A valine at the end of a helix, just ahead of a glycine loop, gave this site its character: it offered a binder both a greasy side chain and an exposed piece of backbone. It belonged to a core-binding (CB) domain-containing protein from Methanosarcina, and our binder was a nanobody.

The target had this sequence: MITINEAFRTFLSEQETCLKPDAFMDCEDVILLYEEFLELNAEDYLSDEDRALCTARPEDKSYFDVFGPEQLSSDGIKDFLEDYVVEVGGGKKLIGTAAKVFQNFFEWALEKGYIEEKAFETNNEILAKYRKRH

The nanobody began as: EVQLVESGGGLVQPGRSLTLSCAASGFDVRAQNTGWYRQAPGKQRELVAAIFLSSIDYADSVKGRFTISRDNAKNSIYLQMNSLRPEDTALYYCARIRIRDDEEEDVWGQGTQVTVSS

Backbone model:
Amino acid sequence: MITINEAFRTFLSEQETCLKPDAFMDCEDVILLYEEFLELNAEDYLSDEDRALCTARPEDKSYFDVFGPEQLSSDGIKDFLEDYVVEVGGGKKLIGTAAKVFQNFFEWALEKGYIEEKAFETNNEILAKYRKRH
Amino acid sequence: EVQLVESGGGLVQPGRSLTLSCAASGFDVRAQNTGWYRQAPGKQRELVAAIFLSSIDYADSVKGRFTISRDNAKNSIYLQMNSLRPEDTALYYCARIRIRDDEEEDVWGQGTQVTVSS
């Protein structure tokens, strides 16, 4: 089972080989910012069972090492785009860029079999609303 | 603990250059809106330059003369100030600007004085 940390690192490595440098920089920036959001907030989106797993984790493992991409919450992505980006000083352009990066990530994760089609469709519907702002 | 420590201020002649440094701890300077602000005597504090991820913003009065940069490995930001003018005289602050739950959570350094005079 791939972890979130492994998925993000693998995704970025593959994106670097196929994106122009400025597009790859956007991809890196979004993943970095989303990782910071998750470090602060991810437990708020977990089920009670998954939250207990997170709390009981070994000290040398983070949230990113306990869970896989299937635990990335669509409500969390919505809050990241609507609230967190603004809180840290981002604007509509960054929100649009982040939505495109997440769409690419979820398409990639679906192709790899790391998420199910229903999770992809749910996230894609949410992300479409933010891509149209560009 | 979030901290910002400025350095590099001083007295310089008009037309000369100066570099300010800001070392940050307790947060990642790449992932937070961080920048330089200044307050001249009798004036309100104003933005000079800010950097957030790959985006940079400058006050109109300093465009073309000042350059903000970031060293992610040192978790630091810098302000290169060229062609200094007497009106650039101010106390310069490094700050991280953040809003959480509709409340400002800005963190400010102590400030470093820049004086441009003959």

Every structure and every effect on binding here was computed, not measured. Residues are numbered sequentially along each chain, not by an antibody scheme.

At the start, CDR1 rested Arg30 on target Leu32 and Ala31 on target Glu36, while its Asn33 made a backbone hydrogen bond with that valine, Val88. In CDR2, Phe52 lay among target Leu33, Val88, Gly89 and Leu94, and Leu53 and Ser54 met target Asp29. CDR3 paired the backbone of Ile99 with that of target Glu87.

The first candidate carried Arg98Ser in CDR3, where the arginine only grazed target Leu40, Tyr84 and Glu87. It was predicted to bind far worse than the start, and the complex could not be modelled with confidence. Such faint contacts did not explain so large a loss.

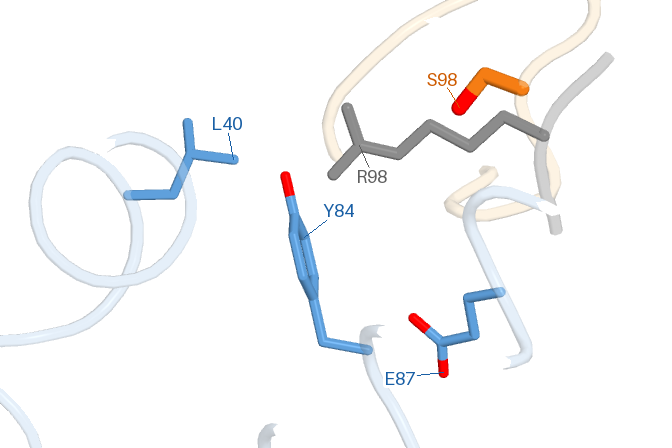
Arg98Ser, with the old side chain in gray, the new one in orange, and target Leu40, Tyr84 and Glu87 in blue. Dashes in these pictures mark polar contacts in a single prediction; the discussion ignores those that don't recur across predictions.

Next came Gln32Pro/Arg100Gly. The CDR1 glutamine had brushed target Tyr84 and Val88, and the CDR3 arginine had brushed Glu87. The pair was predicted to be very harmful, leaving no reliable placement. Proline restricts a backbone and glycine loosens it, so either might have disturbed its loop.

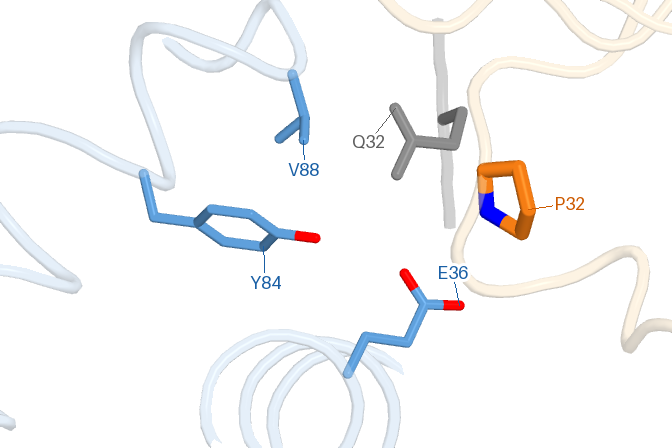
Gln32Pro beside target Glu36, Tyr84 and Val88.

Asp28Ser/Asp101Gly removed two aspartates, in CDR1 and CDR3, neither in lasting contact with the target. This candidate was predicted to bind worse, and its position became uncertain. An effect on loop shape was possible, but the contacts gave no explanation.

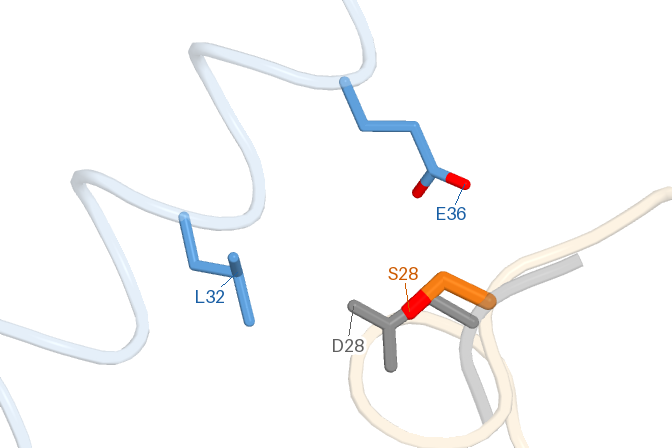
Asp28Ser, shown with target Leu32 and Glu36.

Still on the starting design, Ala31Leu enlarged the CDR1 residue that sat against target Glu36. The substitution was predicted to be helpful, and this became the current lead. Leucine kept Glu36 and also reached target Leu32 and Leu33, probably covering a hydrophobic stretch of helix for which alanine was too short. Nearby, binder Gln32 settled onto target Val88, and binder Asn33 met Gly89 and hydrogen-bonded to its backbone.

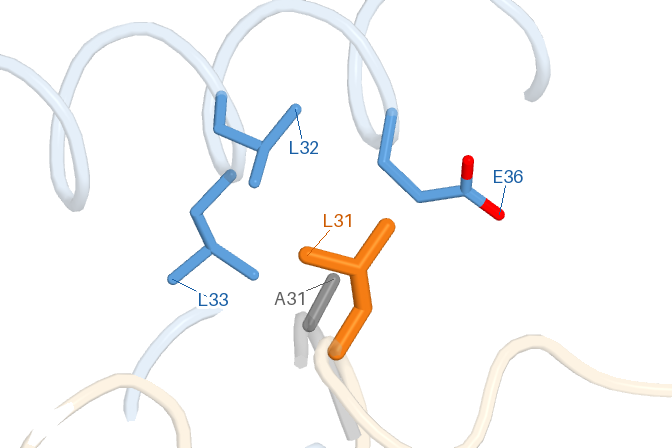
Ala31Leu with target Leu32, Leu33 and Glu36.

Arg100Tyr then replaced a CDR3 arginine that now leaned on target Glu87. It was predicted to be harmless, with binding about unchanged, and was not carried forward. The tyrosine found no steady partner, which suggested that the arginine's contact had contributed little.

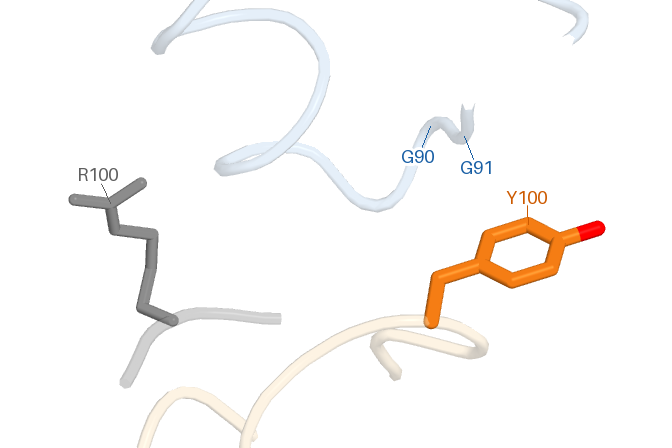
Arg100Tyr near target Gly90 and Gly91, with the old binder laid onto the new pose.

In CDR2, Leu53Ile moved the branch point of a side chain that lay against target Asp29. The candidate was predicted to bind far worse than the current lead. Isoleucine touched both Asp29 and target Leu94, and binder Arg30 gained a salt bridge to target Glu28. However, binder Leu31, Gln32 and Ser54 lost their respective contacts with target Glu36, Val88 and Met25. Branching next to the backbone may have nudged both loops out of place.

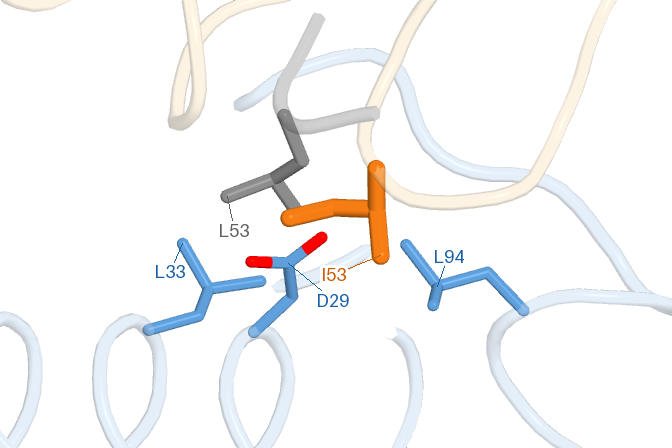
Leu53Ile among target Asp29, Leu33 and Leu94.

Ile99Tyr/Arg100His changed two CDR3 neighbours that met target Glu87, the isoleucine through its backbone and the arginine by packing. Together they were predicted to be helpful, and both joined Leu31 in the current lead. Tyr99 kept the backbone bond and also lay against target Gly89, while His100 only skimmed Glu87. Glycine leaves its backbone open to a flat ring, a plausible source of the gain, although neither substitution was tested alone.

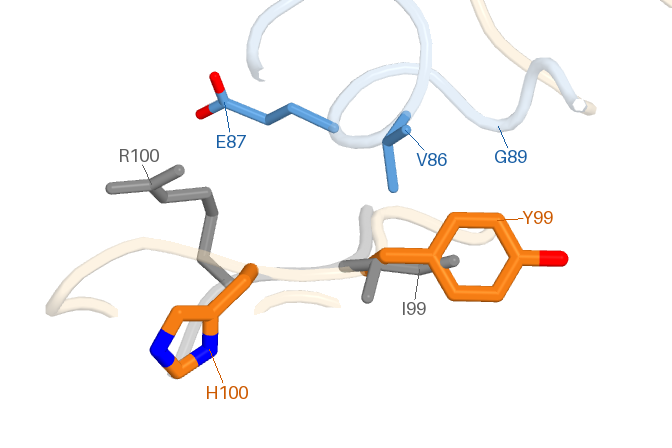
Ile99Tyr/Arg100His with target Val86, Glu87 and Gly89.

Leu53Asp/Tyr99Arg put charges where leucine had met target Asp29 and tyrosine had met Glu87 and Gly89. Binding was predicted to be far worse, with no trustworthy arrangement of the two proteins. An aspartate facing Asp29 would likely be repelled, but losing the ring at the glycine loop could also have mattered.

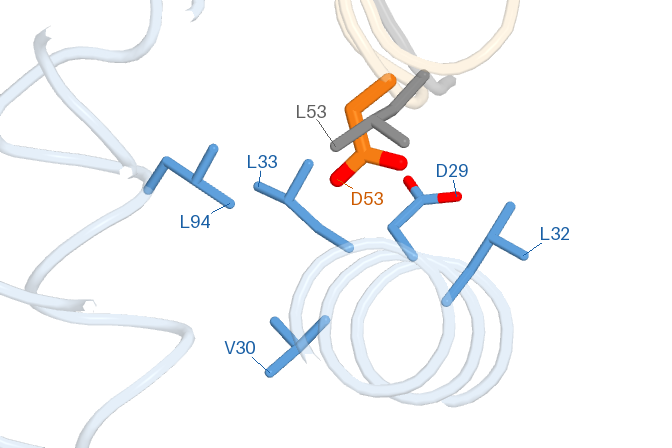
Leu53Asp laid onto the earlier design's pose, with target Asp29, Val30, Leu32, Leu33 and Leu94.

Arg98Ser then appeared again, this time in the current lead, where the arginine lay against target Glu87 and formed a salt bridge with it. Here the candidate was predicted to bind better, and the serine was kept. Ser98 hydrogen-bonded to the backbone of Glu87, while binder Tyr99 now paired backbones with target Val86 and reached Gly90. The small side chain may have let CDR3 settle closer to the end of the helix. Since the same substitution had been predicted to be very harmful at the start, its value apparently depended on the changes made in between.

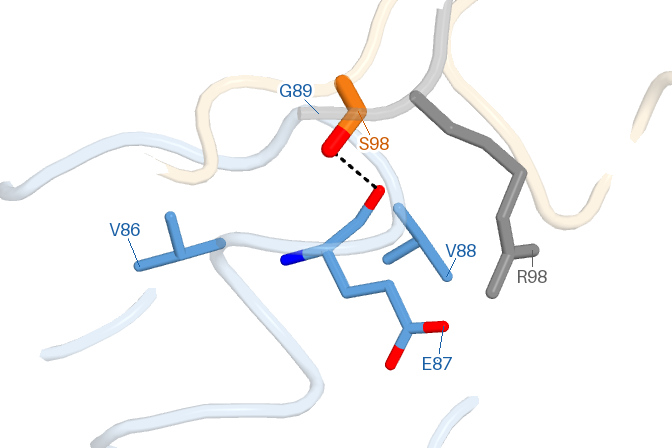
Arg98Ser alongside target Val86, Glu87, Val88 and Gly89.

Ser54Thr added a methyl group in CDR2. The serine had touched target Met25 and hydrogen-bonded to Asp29 through both its backbone and its side chain. The change was predicted to be very harmful, and no convincing complex emerged. Threonine retains a hydroxyl, so the likely difficulty was fitting the extra bulk while keeping those bonds aligned.

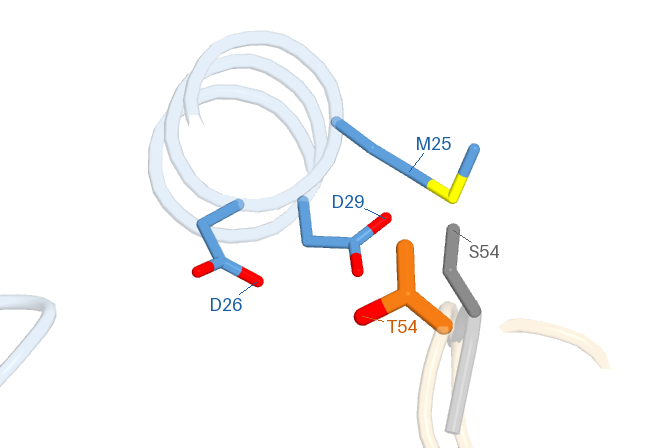
Ser54Thr laid onto the earlier design's pose, with target Met25, Asp26 and Asp29.

With Ser98Tyr/His100Asp we returned to CDR3, where the serine bonded to the backbone of target Glu87 and the histidine rested against the same residue. This candidate was predicted to bind much worse. Tyr98 touched Glu87 and hydrogen-bonded to it, but Asp100 brought a negative charge close to that glutamate. Binder Tyr99 slipped from Val86 and Gly90 back to Glu87, and binder Asn33 lost its bond to Gly89. Repulsion, renewed bulk at position 98, or both could have displaced the loop.

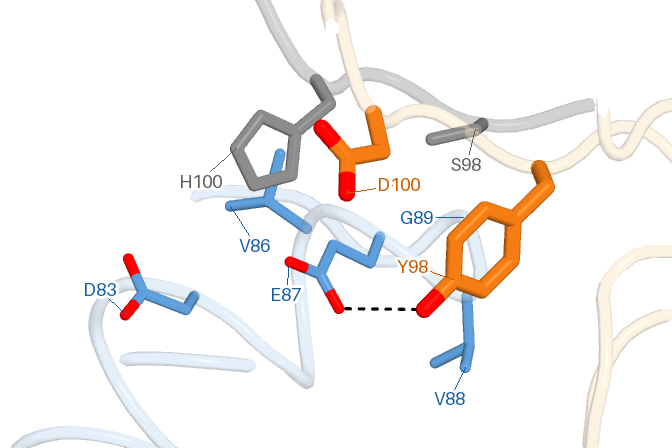
Ser98Tyr/His100Asp with target Asp83, Val86, Glu87, Val88 and Gly89.

Asn33Thr/Ile97Lys altered the CDR1 asparagine bonded to target Val88 and Gly89, along with a CDR3 isoleucine at the fringe of Glu87, Val88 and Gly89. The combination was predicted to be strongly harmful, and the nanobody could not be placed reliably. Threonine may have failed to reproduce the asparagine's bonding, or lysine may have brought a charge into a cramped space.

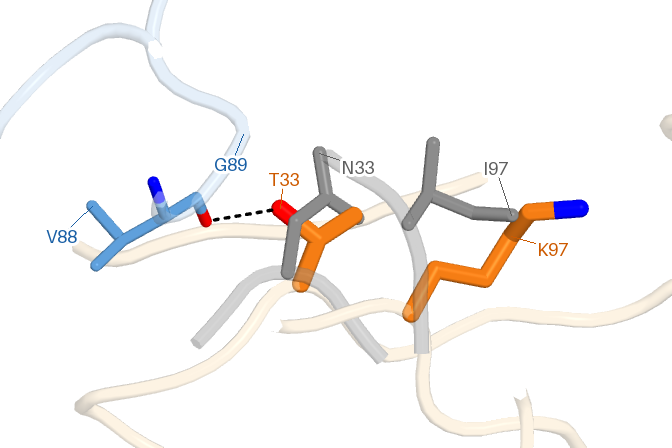
Asn33Thr/Ile97Lys beside target Val88 and Gly89.

Ser54Lys put a long, positive side chain in place of the serine that met target Met25 and Asp29. It was predicted to bind far worse. The lysine kept Met25 and formed salt bridges with target Asp22 and Asp26. Binder Arg30 gained bridges to target Glu28 and Asp29, and binder Gln32 a hydrogen bond to Glu36. Yet the serine's bonds to Asp29 were gone, Gln32 left Val88, and binder Asn33 left Gly89. Exposed charge pairs were apparently a poor trade for that close fit.

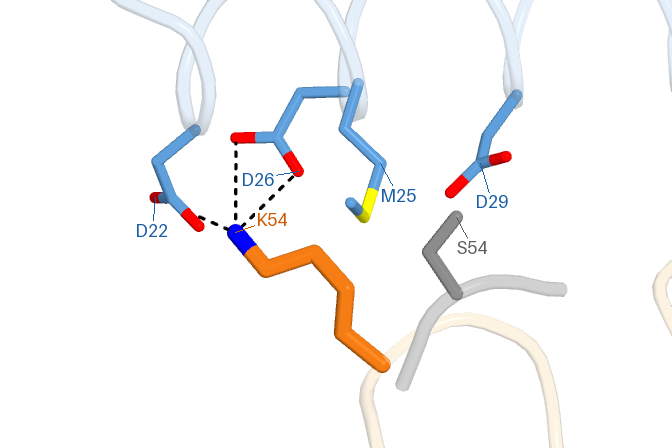
Ser54Lys with target Asp22, Met25, Asp26 and Asp29.

Arg30Lys/Ser54Asp changed the same serine together with the CDR1 arginine lying on target Leu32. The pair was predicted to be very harmful and gave no dependable model of the complex. Placing an acid against target Asp29 was the likelier cause, though the lysine's share could not be separated.

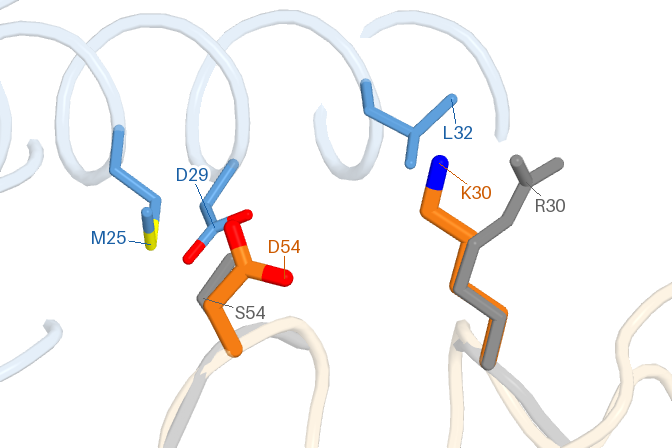
Arg30Lys/Ser54Asp laid onto the earlier design's pose, with target Met25, Asp29 and Leu32.

Leu53His exchanged the CDR2 leucine on target Asp29 for a polar ring. This candidate was predicted to bind far worse, with its placement unresolved. Taken with the isoleucine and aspartate variants, it suggested that the position needed leucine's shape as well as its hydrophobicity.

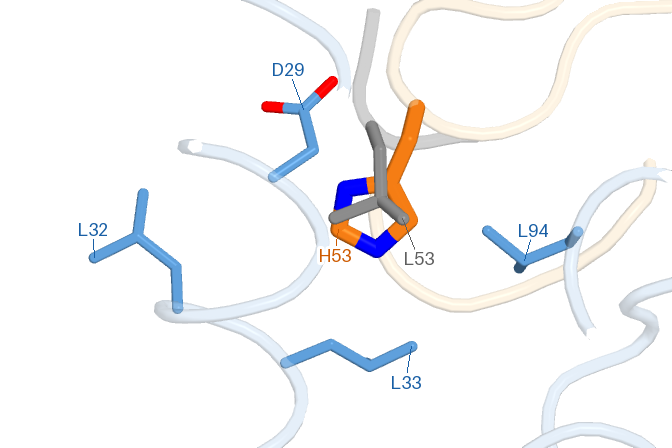
Leu53His among target Asp29, Leu32, Leu33 and Leu94.

Asp28Asn neutralized a CDR1 aspartate that had no steady partner on the target. It was predicted to be very harmful. The asparagine found no partner either, and binder Phe52 lost contact with target Leu33. The aspartate may have helped organize the loops, but the contacts did not account for the size of the effect.

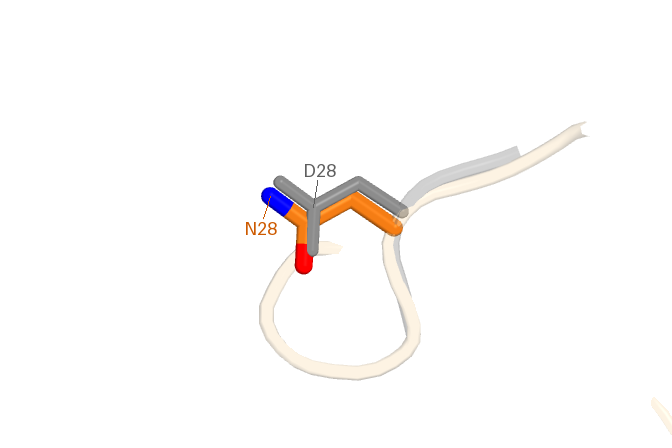
Asp28Asn, with no target residue close enough to be drawn.

The best design overall therefore carried Ala31Leu/Arg98Ser/Ile99Tyr/Arg100His. It was predicted to bind far better than the start, and its interface was modelled with confidence.

Its sequence was: EVQLVESGGGLVQPGRSLTLSCAASGFDVRLQNTGWYRQAPGKQRELVAAIFLSSIDYADSVKGRFTISRDNAKNSIYLQMNSLRPEDTALYYCARISYHDDEEEDVWGQGTQVTVSS

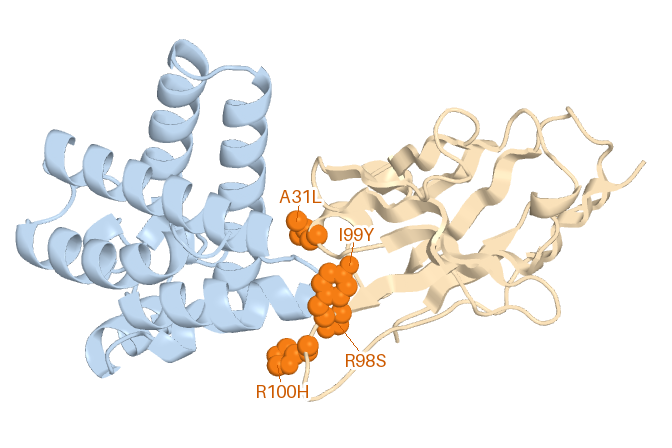
The whole final complex, with the target in pale blue, the binder in pale orange, and side chains that differ from the start as orange spheres.

So what did this target want from a binder? Along the helix bearing target Asp29, Leu32 and Leu33, the predictions favored leucines at binder positions 31 and 53 and a small serine at 54 to hydrogen-bond with Asp29. Binder Phe52, never varied, bridged from that helix to target Val88 and Leu94. From target Val86 to Gly90, they favored bonds to the exposed backbone, made by binder Asn33, by Tyr99 as it lay over the glycines, and, in that setting, by a serine at 98.

The predictions disfavored larger or charged residues at binder position 54, the replacements tried for Leu53, and candidates that put an acid beside target Asp29 or Glu87. They also argued for caution with proline or glycine in the loops, and for keeping binder Asp28 despite its lack of contacts. Overall, they favored snug packing and well-placed hydrogen bonds over additional salt bridges.